The target is methionine--tRNA ligase from Phycisphaerae.

Target sequence: MSSETTTTPANPEAQAPKGKPEITFDDFAKIDLRVAKILSAEPHPNADRLLKLQLDDGSGTPRQICAGIREQYSPEDLVGRSIVIVANLAPRKLRGEESRGMLLAASNADKGSDDRSVVVLTPMSEIEPGSVVS

Starting minibinder sequence: GKLKKIAEFYLELMEEAKQDAEQYPEKGAKLAAQLQEYIDAVKAGKMEEVIDGFIDAVKELKKMEPFNMQDYYIDMLEDAEKQKKELAQ

Predicted starting complex, target first:
């Protein structure tokens, strides 16, 4: 109730989405959040809406993720930038390409589809790839 | 030929969708089982009988998944519908 609006729909759905239930610190501690640096970015070969990213996650071996941010970001603008990832999601295959984790992005999904923004999260200052986020 | 390529296309998507459903052991279990039946049907040469069921299963997955997976499923649905139209020709 506290996170839900009952107002008539004069575009109140442009507001922030409803909050999720409370969790414990044990729940949060299960999530391995890290800084990663984008080494390369290219269009996904099989999915027009996706980018395929190679990341420096501090492990010494590049990590591939696929992300649905192509509408908002060109590959050229992403290389060299740092992002925040969930590093311990089980790997998934997205249209034939492995994705080992996911990046964090913010969205104004309640603003209607034509004006929707997706903004990738980045550290405010330079920090080494693989740095733990908490 | 053409039919073999289309079958391989659907099998790849069905396998990925099944793995996605398996990430949800309780609410995804029924869907994963349905997707396996569709995979088996395609392998048995009955692809046309299960395409609509597969498309509906992907729509159900899309409802389960977080915001940042939406474009992946939209892309999958668009391609599955496009391939269905080509199969009908």
């Amino acid at each position: 109730m506290s996170s839900e609006t009952t107002t008539t729909p004069a575009n109140p759905e442009a507001q922030a989405p409803k909050g999720k239930p409370e969790i414990t610190f044990d729940d949060f501690a299960k999530i391995d959040l890290r800084v990663a640096k984008i080494l390369s970015a290219e269009p996904h070969p099989n999915a027009d809406r996706l980018l395929k990213l190679q990341l420096d996650d501090g492990s010494g071996t590049p990590r591939q993720i696929c992300a649905g941010i192509r509408e908002q970001y060109s590959p050229e603008d992403l290389v060299g930038r740092s992002i925040v990832i969930v590093a311990n999601l089980a790997p998934r295959k997205l249209r034939g390409e492995e994705s080992r984790g996911m990046l964090l992005a913010a969205s104004n999904a309640d603003k209607g589809s034509d004006d929707r923004s997706v903004v990738v999260l980045t550290p405010m200052s330079e920090i080494e790839p693989g740095s733990v986020v908490s | 030929g053409k039919l073999k390529k289309i079958a391989e296309f659907y099998l790849e998507l069905m396998e990925e969708a099944k793995q996605d459903a398996e990430q949800y052991p309780e609410k995804g279990a029924k869907l994963a089982a349905q997707l396996q039946e569709y995979i088996d049907a395609v392998k048995a040469g009955k692809m046309e009988e299960v395409i609509d069921g597969f498309i509906d299963a992907v729509k159900e997955l899309k409802k389960m998944e977080p915001f940042n997976m939406q474009d992946y499923y939209i892309d999958m649905l668009e391609d599955a519908e496009k391939q269905k139209k080509e199969l009908a020709q």

All structures and binding changes described here are computed predictions, not experimental observations.

With E48D+F67P+N68H, the binder's predicted hold on the target loosened. In helix 4, His68 gained packing against target Met102, Leu103 and Ala105, but Pro67 touched only target Ser107, whereas Phe67 had also reached Arg116 and Val118. That loss may have outweighed the gain. Binder position 48 made no lasting contact, and the starting design remained the template.

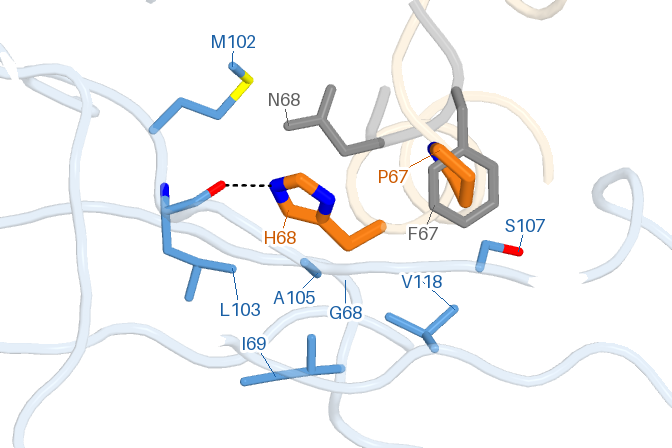
N68H and F67P near target Met102, Leu103 and Ser107, with old side chains gray, new ones orange and target residues blue. Dashes in these pictures mark polar contacts in a single prediction; some don't hold up in repeat predictions, and the text doesn't count them.

The F67N+D75V+M76E variant greatly reduced predicted binding relative to the template. It could not be placed reliably, so its contacts are unknown. One possible cause was the removal of binder Asp75, which had hydrogen-bonded to the backbone of target Asp48 and paired with Arg95. A valine side chain can do neither.

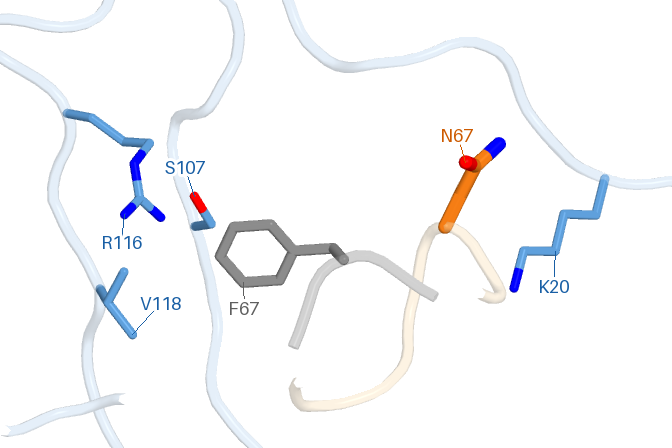
F67N, laid onto the template's pose, near target Ser107, Arg116 and Val118.

The next round tried E16K+D71F+Y72F, and modelled binding dropped sharply. Again no trustworthy binding geometry emerged. Binder Glu16 had hydrogen-bonded to the backbone of target Arg95 and Gly96, in a basic stretch that would probably repel lysine. The effects of the phenylalanines could not be separated from this.

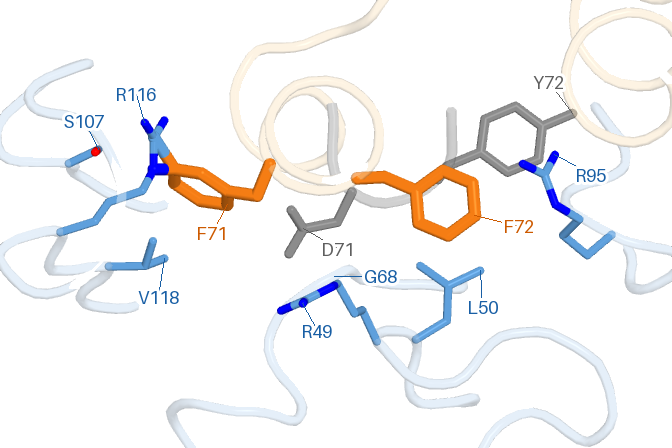
D71F and Y72F near target Arg49, Leu50, Gly68 and Arg95.

The predicted affinity of N68I came out far ahead, and this variant became the template. Binder Asn68 had only grazed target Met102 and Leu103, whereas isoleucine packed against both. The gain belongs to this mutation alone, probably because a branched hydrocarbon covers those nonpolar strand residues better than a polar amide does.

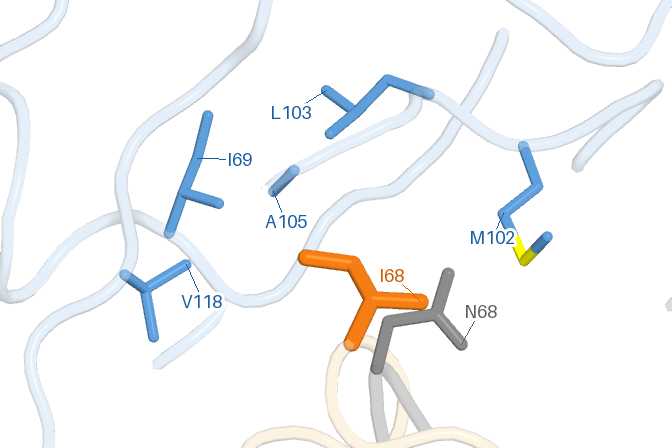
N68I beside target Met102, Leu103 and Ala105.

For D20G+F67V+Q70E, the computed verdict was improved binding, and all three mutations were carried forward. Binder Glu70 formed a salt bridge with target Arg116, which glutamine had merely rested against, and also reached Lys111. Val67 covered less surface than phenylalanine. Gly20 gave up a salt bridge to target Arg92, but neighbouring binder Gln19 now engaged Arg92 and the Lys93 backbone. The new contacts plausibly outweighed the lost ones.

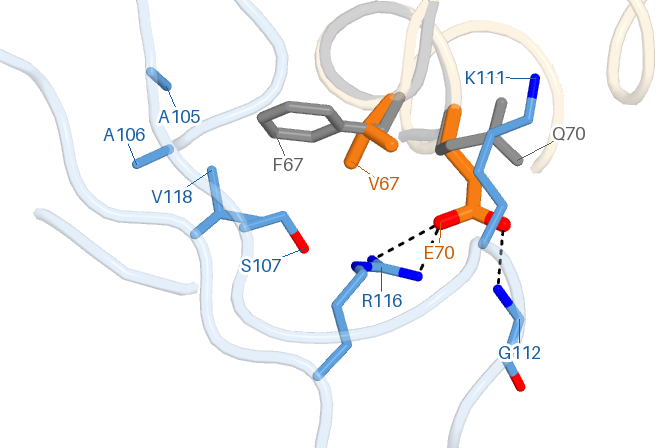
F67V and Q70E near target Ser107, Lys111 and Arg116.

With L13F+E65N+V67L, the modelled grip became much looser. Phe13 kept leucine's contact with target Arg95, but neutral Asn65 lost the binder loop's salt bridge to target Arg92. Leu67 only brushed target Ser107, and binder Ile68 came away from Met102. Both the lost charge pair and the poorer packing may have contributed.

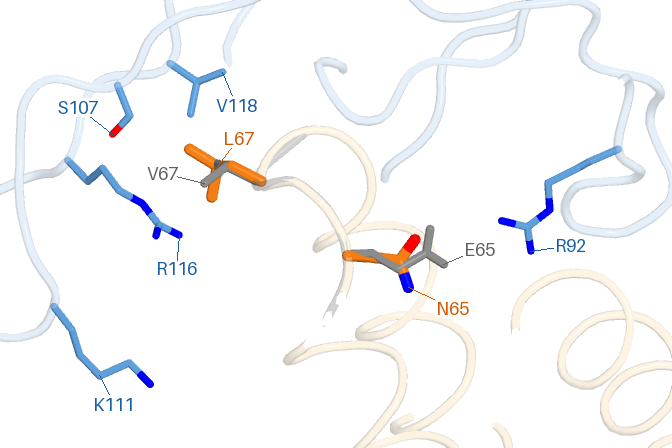
V67L and E65N near target Arg92, Ser107 and Val118.

The K2R+L13V+D71P variant improved predicted binding and became the template. Pro71 still lay against target Arg49 and Gly68. It gave up aspartate's salt bridge to target Arg116 but removed a negative charge near target Glu71, possibly a favorable trade. Val13 stayed against target Arg95, which now paired with binder Glu12, while binder Asp75 switched to Arg49. Arg2 had no stable target contact.

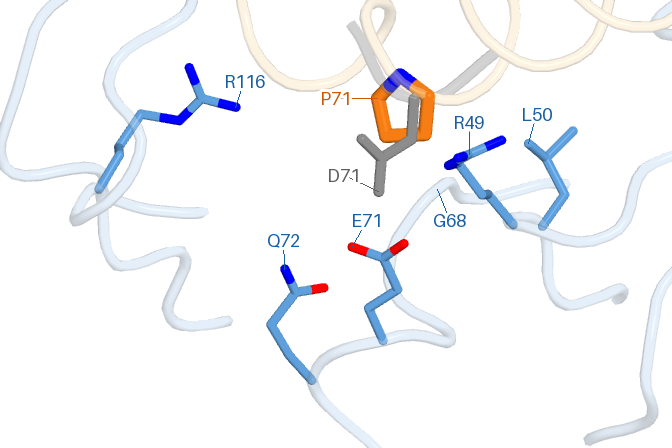
D71P near target Arg49, Gly68, Glu71 and Arg116.

When K62R was tried, modelled binding held about steady. This helix 3 position gained a hydrogen bond from its backbone to target Lys111, apparently of little value, and the template kept Lys62.

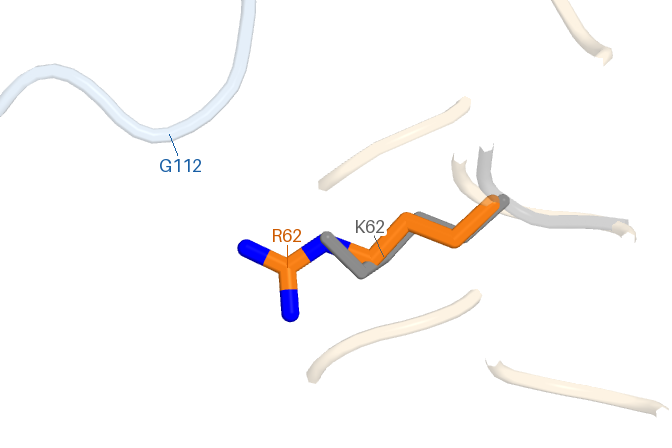
K62R near target Gly112.

The expected affinity of E12K+I68L+D75R came out far behind the template's. Binder Asp75 had bonded to the backbone of target Asp48 and Arg49. Arg75 lost those bonds and, despite pairing with Asp48, brought positive charge near target Arg95. Lys12 lost the salt bridge to that arginine, and Leu68 traded target Met102 for Ala105. The charge reversals probably suited this basic surface poorly.

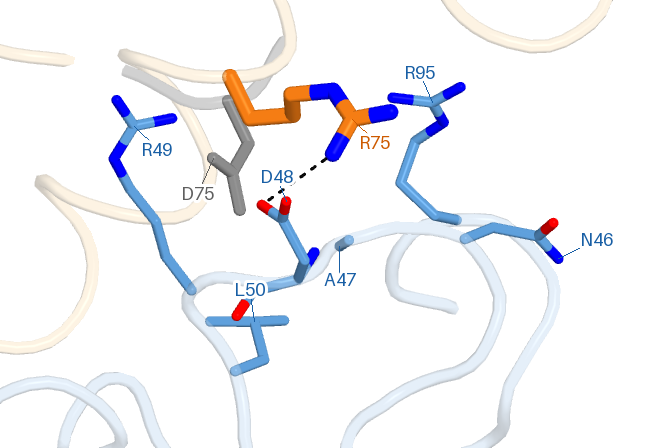
D75R near target Asp48, Arg49 and Arg95.

The computed verdict on E16D+M64Y+D75W was much worse binding. The shorter Asp16 kept a bond to the target Arg95 backbone but lost the Gly96 bond and glutamate's packing. Trp75 left the target's Ala47 to Arg49 loop for Arg95, and Tyr64 scarcely reached target Lys111. Two polar anchors seem to have weakened together.

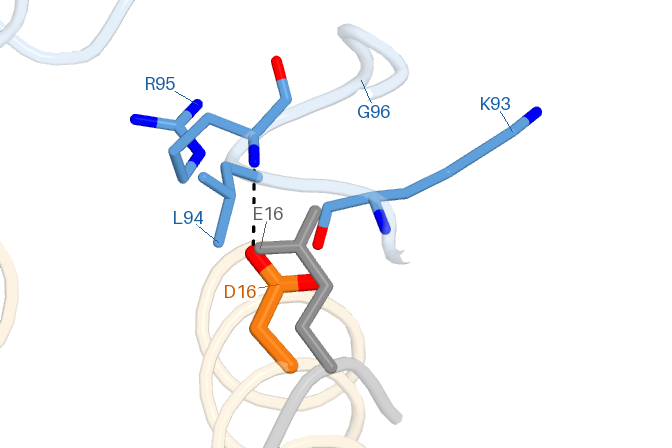
E16D beside target Lys93, Leu94, Arg95 and Gly96.

Another round tried V13N+I74Q+D75N, and predicted binding fell steeply. Asn75 still hydrogen-bonded to the target loop but could not form aspartate's salt bridge with Arg49, against which Gln74 still packed. Asn13 largely lost target Arg95, and binder Glu12 lost its salt bridge there. Neutral amides appeared to be poor substitutes for charge and nonpolar packing.

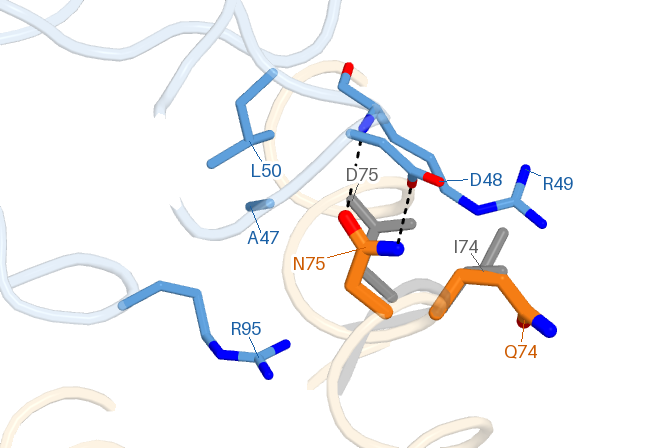
D75N and I74Q near target Ala47, Asp48 and Arg49.

With M64E+I68E+P71D, the predicted hold weakened. Glu68 bonded to the backbone of target Ala105 but lost Met102, and a charge on this nonpolar patch was probably costly. Asp71 packed against the same residues as proline, while binder position 64 stayed out of steady contact.

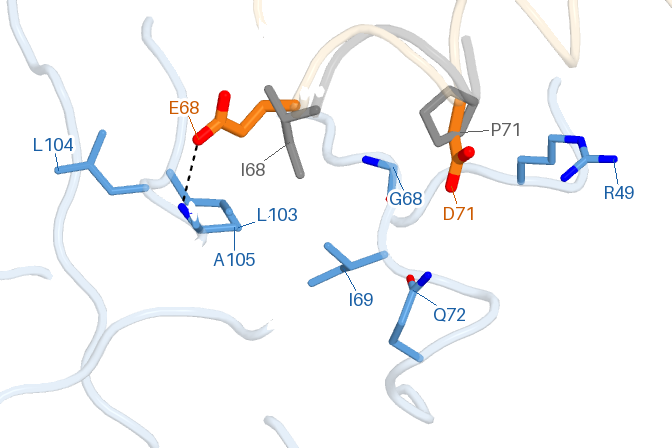
I68E and P71D near target Arg49, Gly68, Leu103 and Ala105.

The K62M variant did essentially nothing to predicted binding and was not kept. Neither lysine nor methionine engaged the target consistently, suggesting that this binder side chain matters little to the interface.

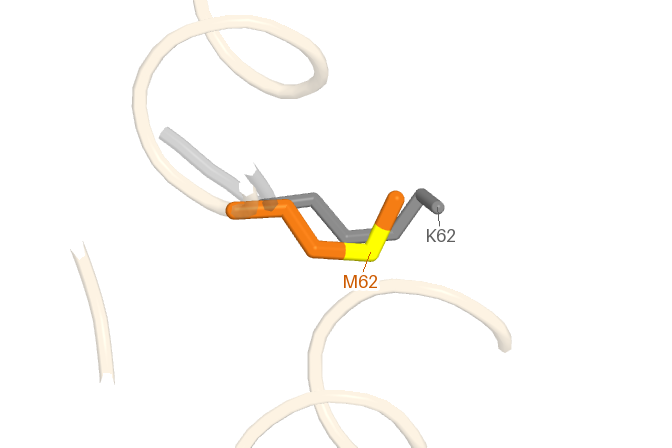
K62M, with no target residue close enough to draw.

The modelled affinity of F9E+E16V+I74Y came out far behind. Val16 could not make glutamate's hydrogen bonds to the backbone of target Arg95 and Gly96. Glu9 lost phenylalanine's packing against Arg95, and binder Glu12 and Val13 also let go of it. Since Tyr74 kept contact with target Arg49, the damage probably lay in helix 1.

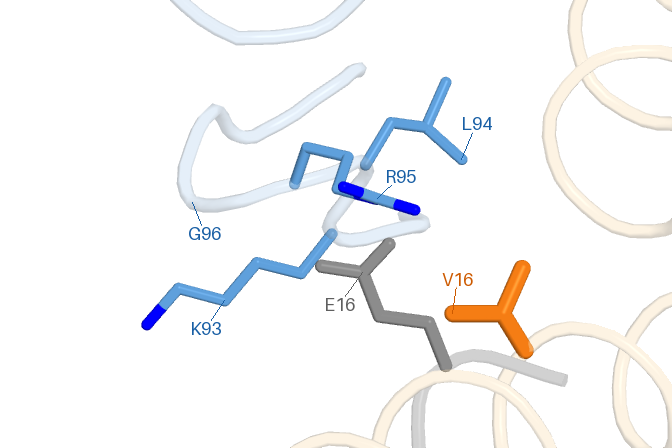
E16V beside target Lys93, Leu94, Arg95 and Gly96.

For E12D+E65W+D75E, the predicted verdict was worse binding. Asp12 lost the salt bridge to target Arg95, and Trp65 replaced the one to Arg92 with packing. Glu75 kept the backbone bonds but no longer paired with target Arg49 and lay near the like-charged Asp48. This suggests that an acid's length matters as well as its charge.

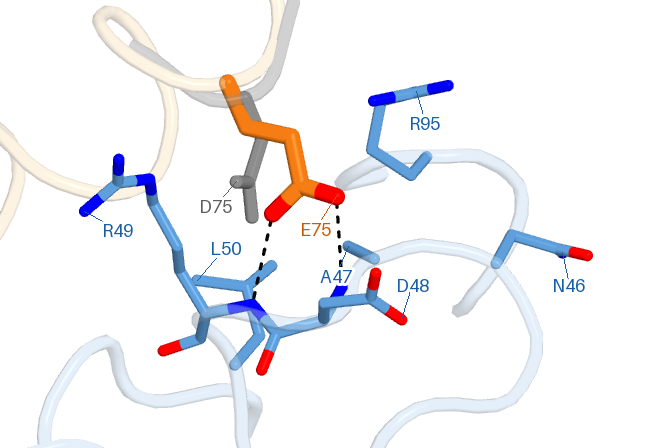
D75E near target Ala47, Asp48 and Arg49.

With G20Q, the computed hold on the target slackened. Glutamine added hydrogen bonds to target Arg92 and the Lys93 backbone, where glycine had made almost no contact. However, binder Gln19 lost target Pro91 and Arg92, and binder Glu12 lost Arg95. The larger side chain may have displaced better interactions than it supplied.

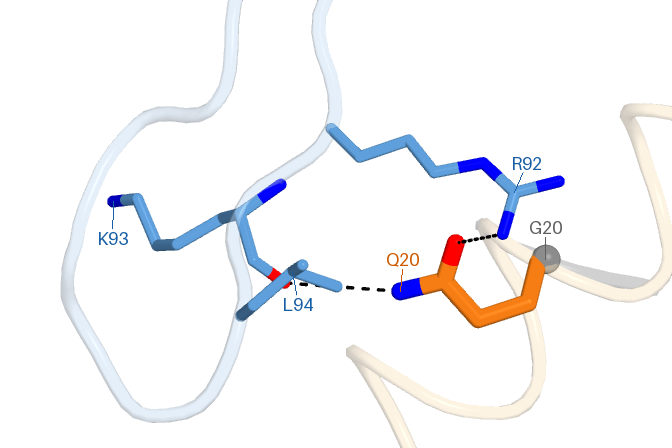
G20Q near target Arg92, Lys93 and Leu94.

The E65Y+I68V+D79W variant strongly reduced predicted binding. Tyr65 hydrogen-bonded to target Arg92 in place of a salt bridge, and Trp79 only skimmed Arg95, aspartate's former partner. The smaller Val68 kept target Met102 but lost Leu103. A new backbone bond to target Gly68 apparently could not offset these losses.

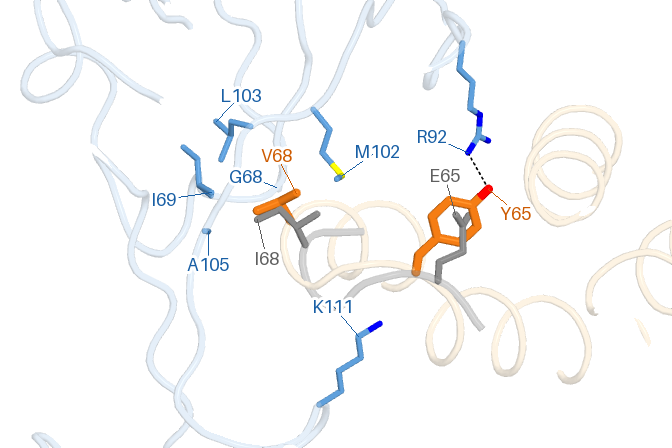
I68V and E65Y near target Arg92, Met102 and Leu103.

The best design overall carried K2R+L13V+D20G+F67V+N68I+Q70E+D71P. It was predicted to bind far better than the start, with a confidently modelled interface.

Final sequence: GRLKKIAEFYLEVMEEAKQGAEQYPEKGAKLAAQLQEYIDAVKAGKMEEVIDGFIDAVKELKKMEPVIMEPYYIDMLEDAEKQKKELAQ

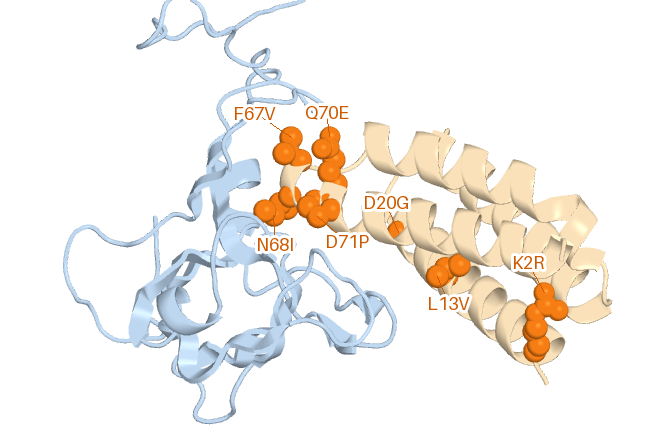
The final complex, with the target pale blue, the binder pale orange and the mutated side chains as orange spheres.

Against this target, the predictions favor a binder that combines fitted nonpolar packing with acids facing the arginines. The clearest evidence is for Ile68, which covers target Met102 and Leu103. Nearby, binder Met69 and Tyr72 cover target Leu94, and Pro71 and Ile74 rest against Arg49. Among the binder's acids, Glu12 and Asp79 pair with target Arg95, Glu65 with Arg92, Glu70 with Arg116, and Asp75 and Glu78 with Arg49. Binder Glu16 and Asp75 also grip the target backbone, and every variant replacing either fared worse, though always alongside other mutations.

The predictions argue against reversing, neutralizing or resizing the acids at binder positions 12, 16 and 75, removing the charge at 65, or replacing Ile68. They also prefer glycine to glutamine at position 20, apparently to leave room for Gln19, so a new contact should be weighed against those it displaces.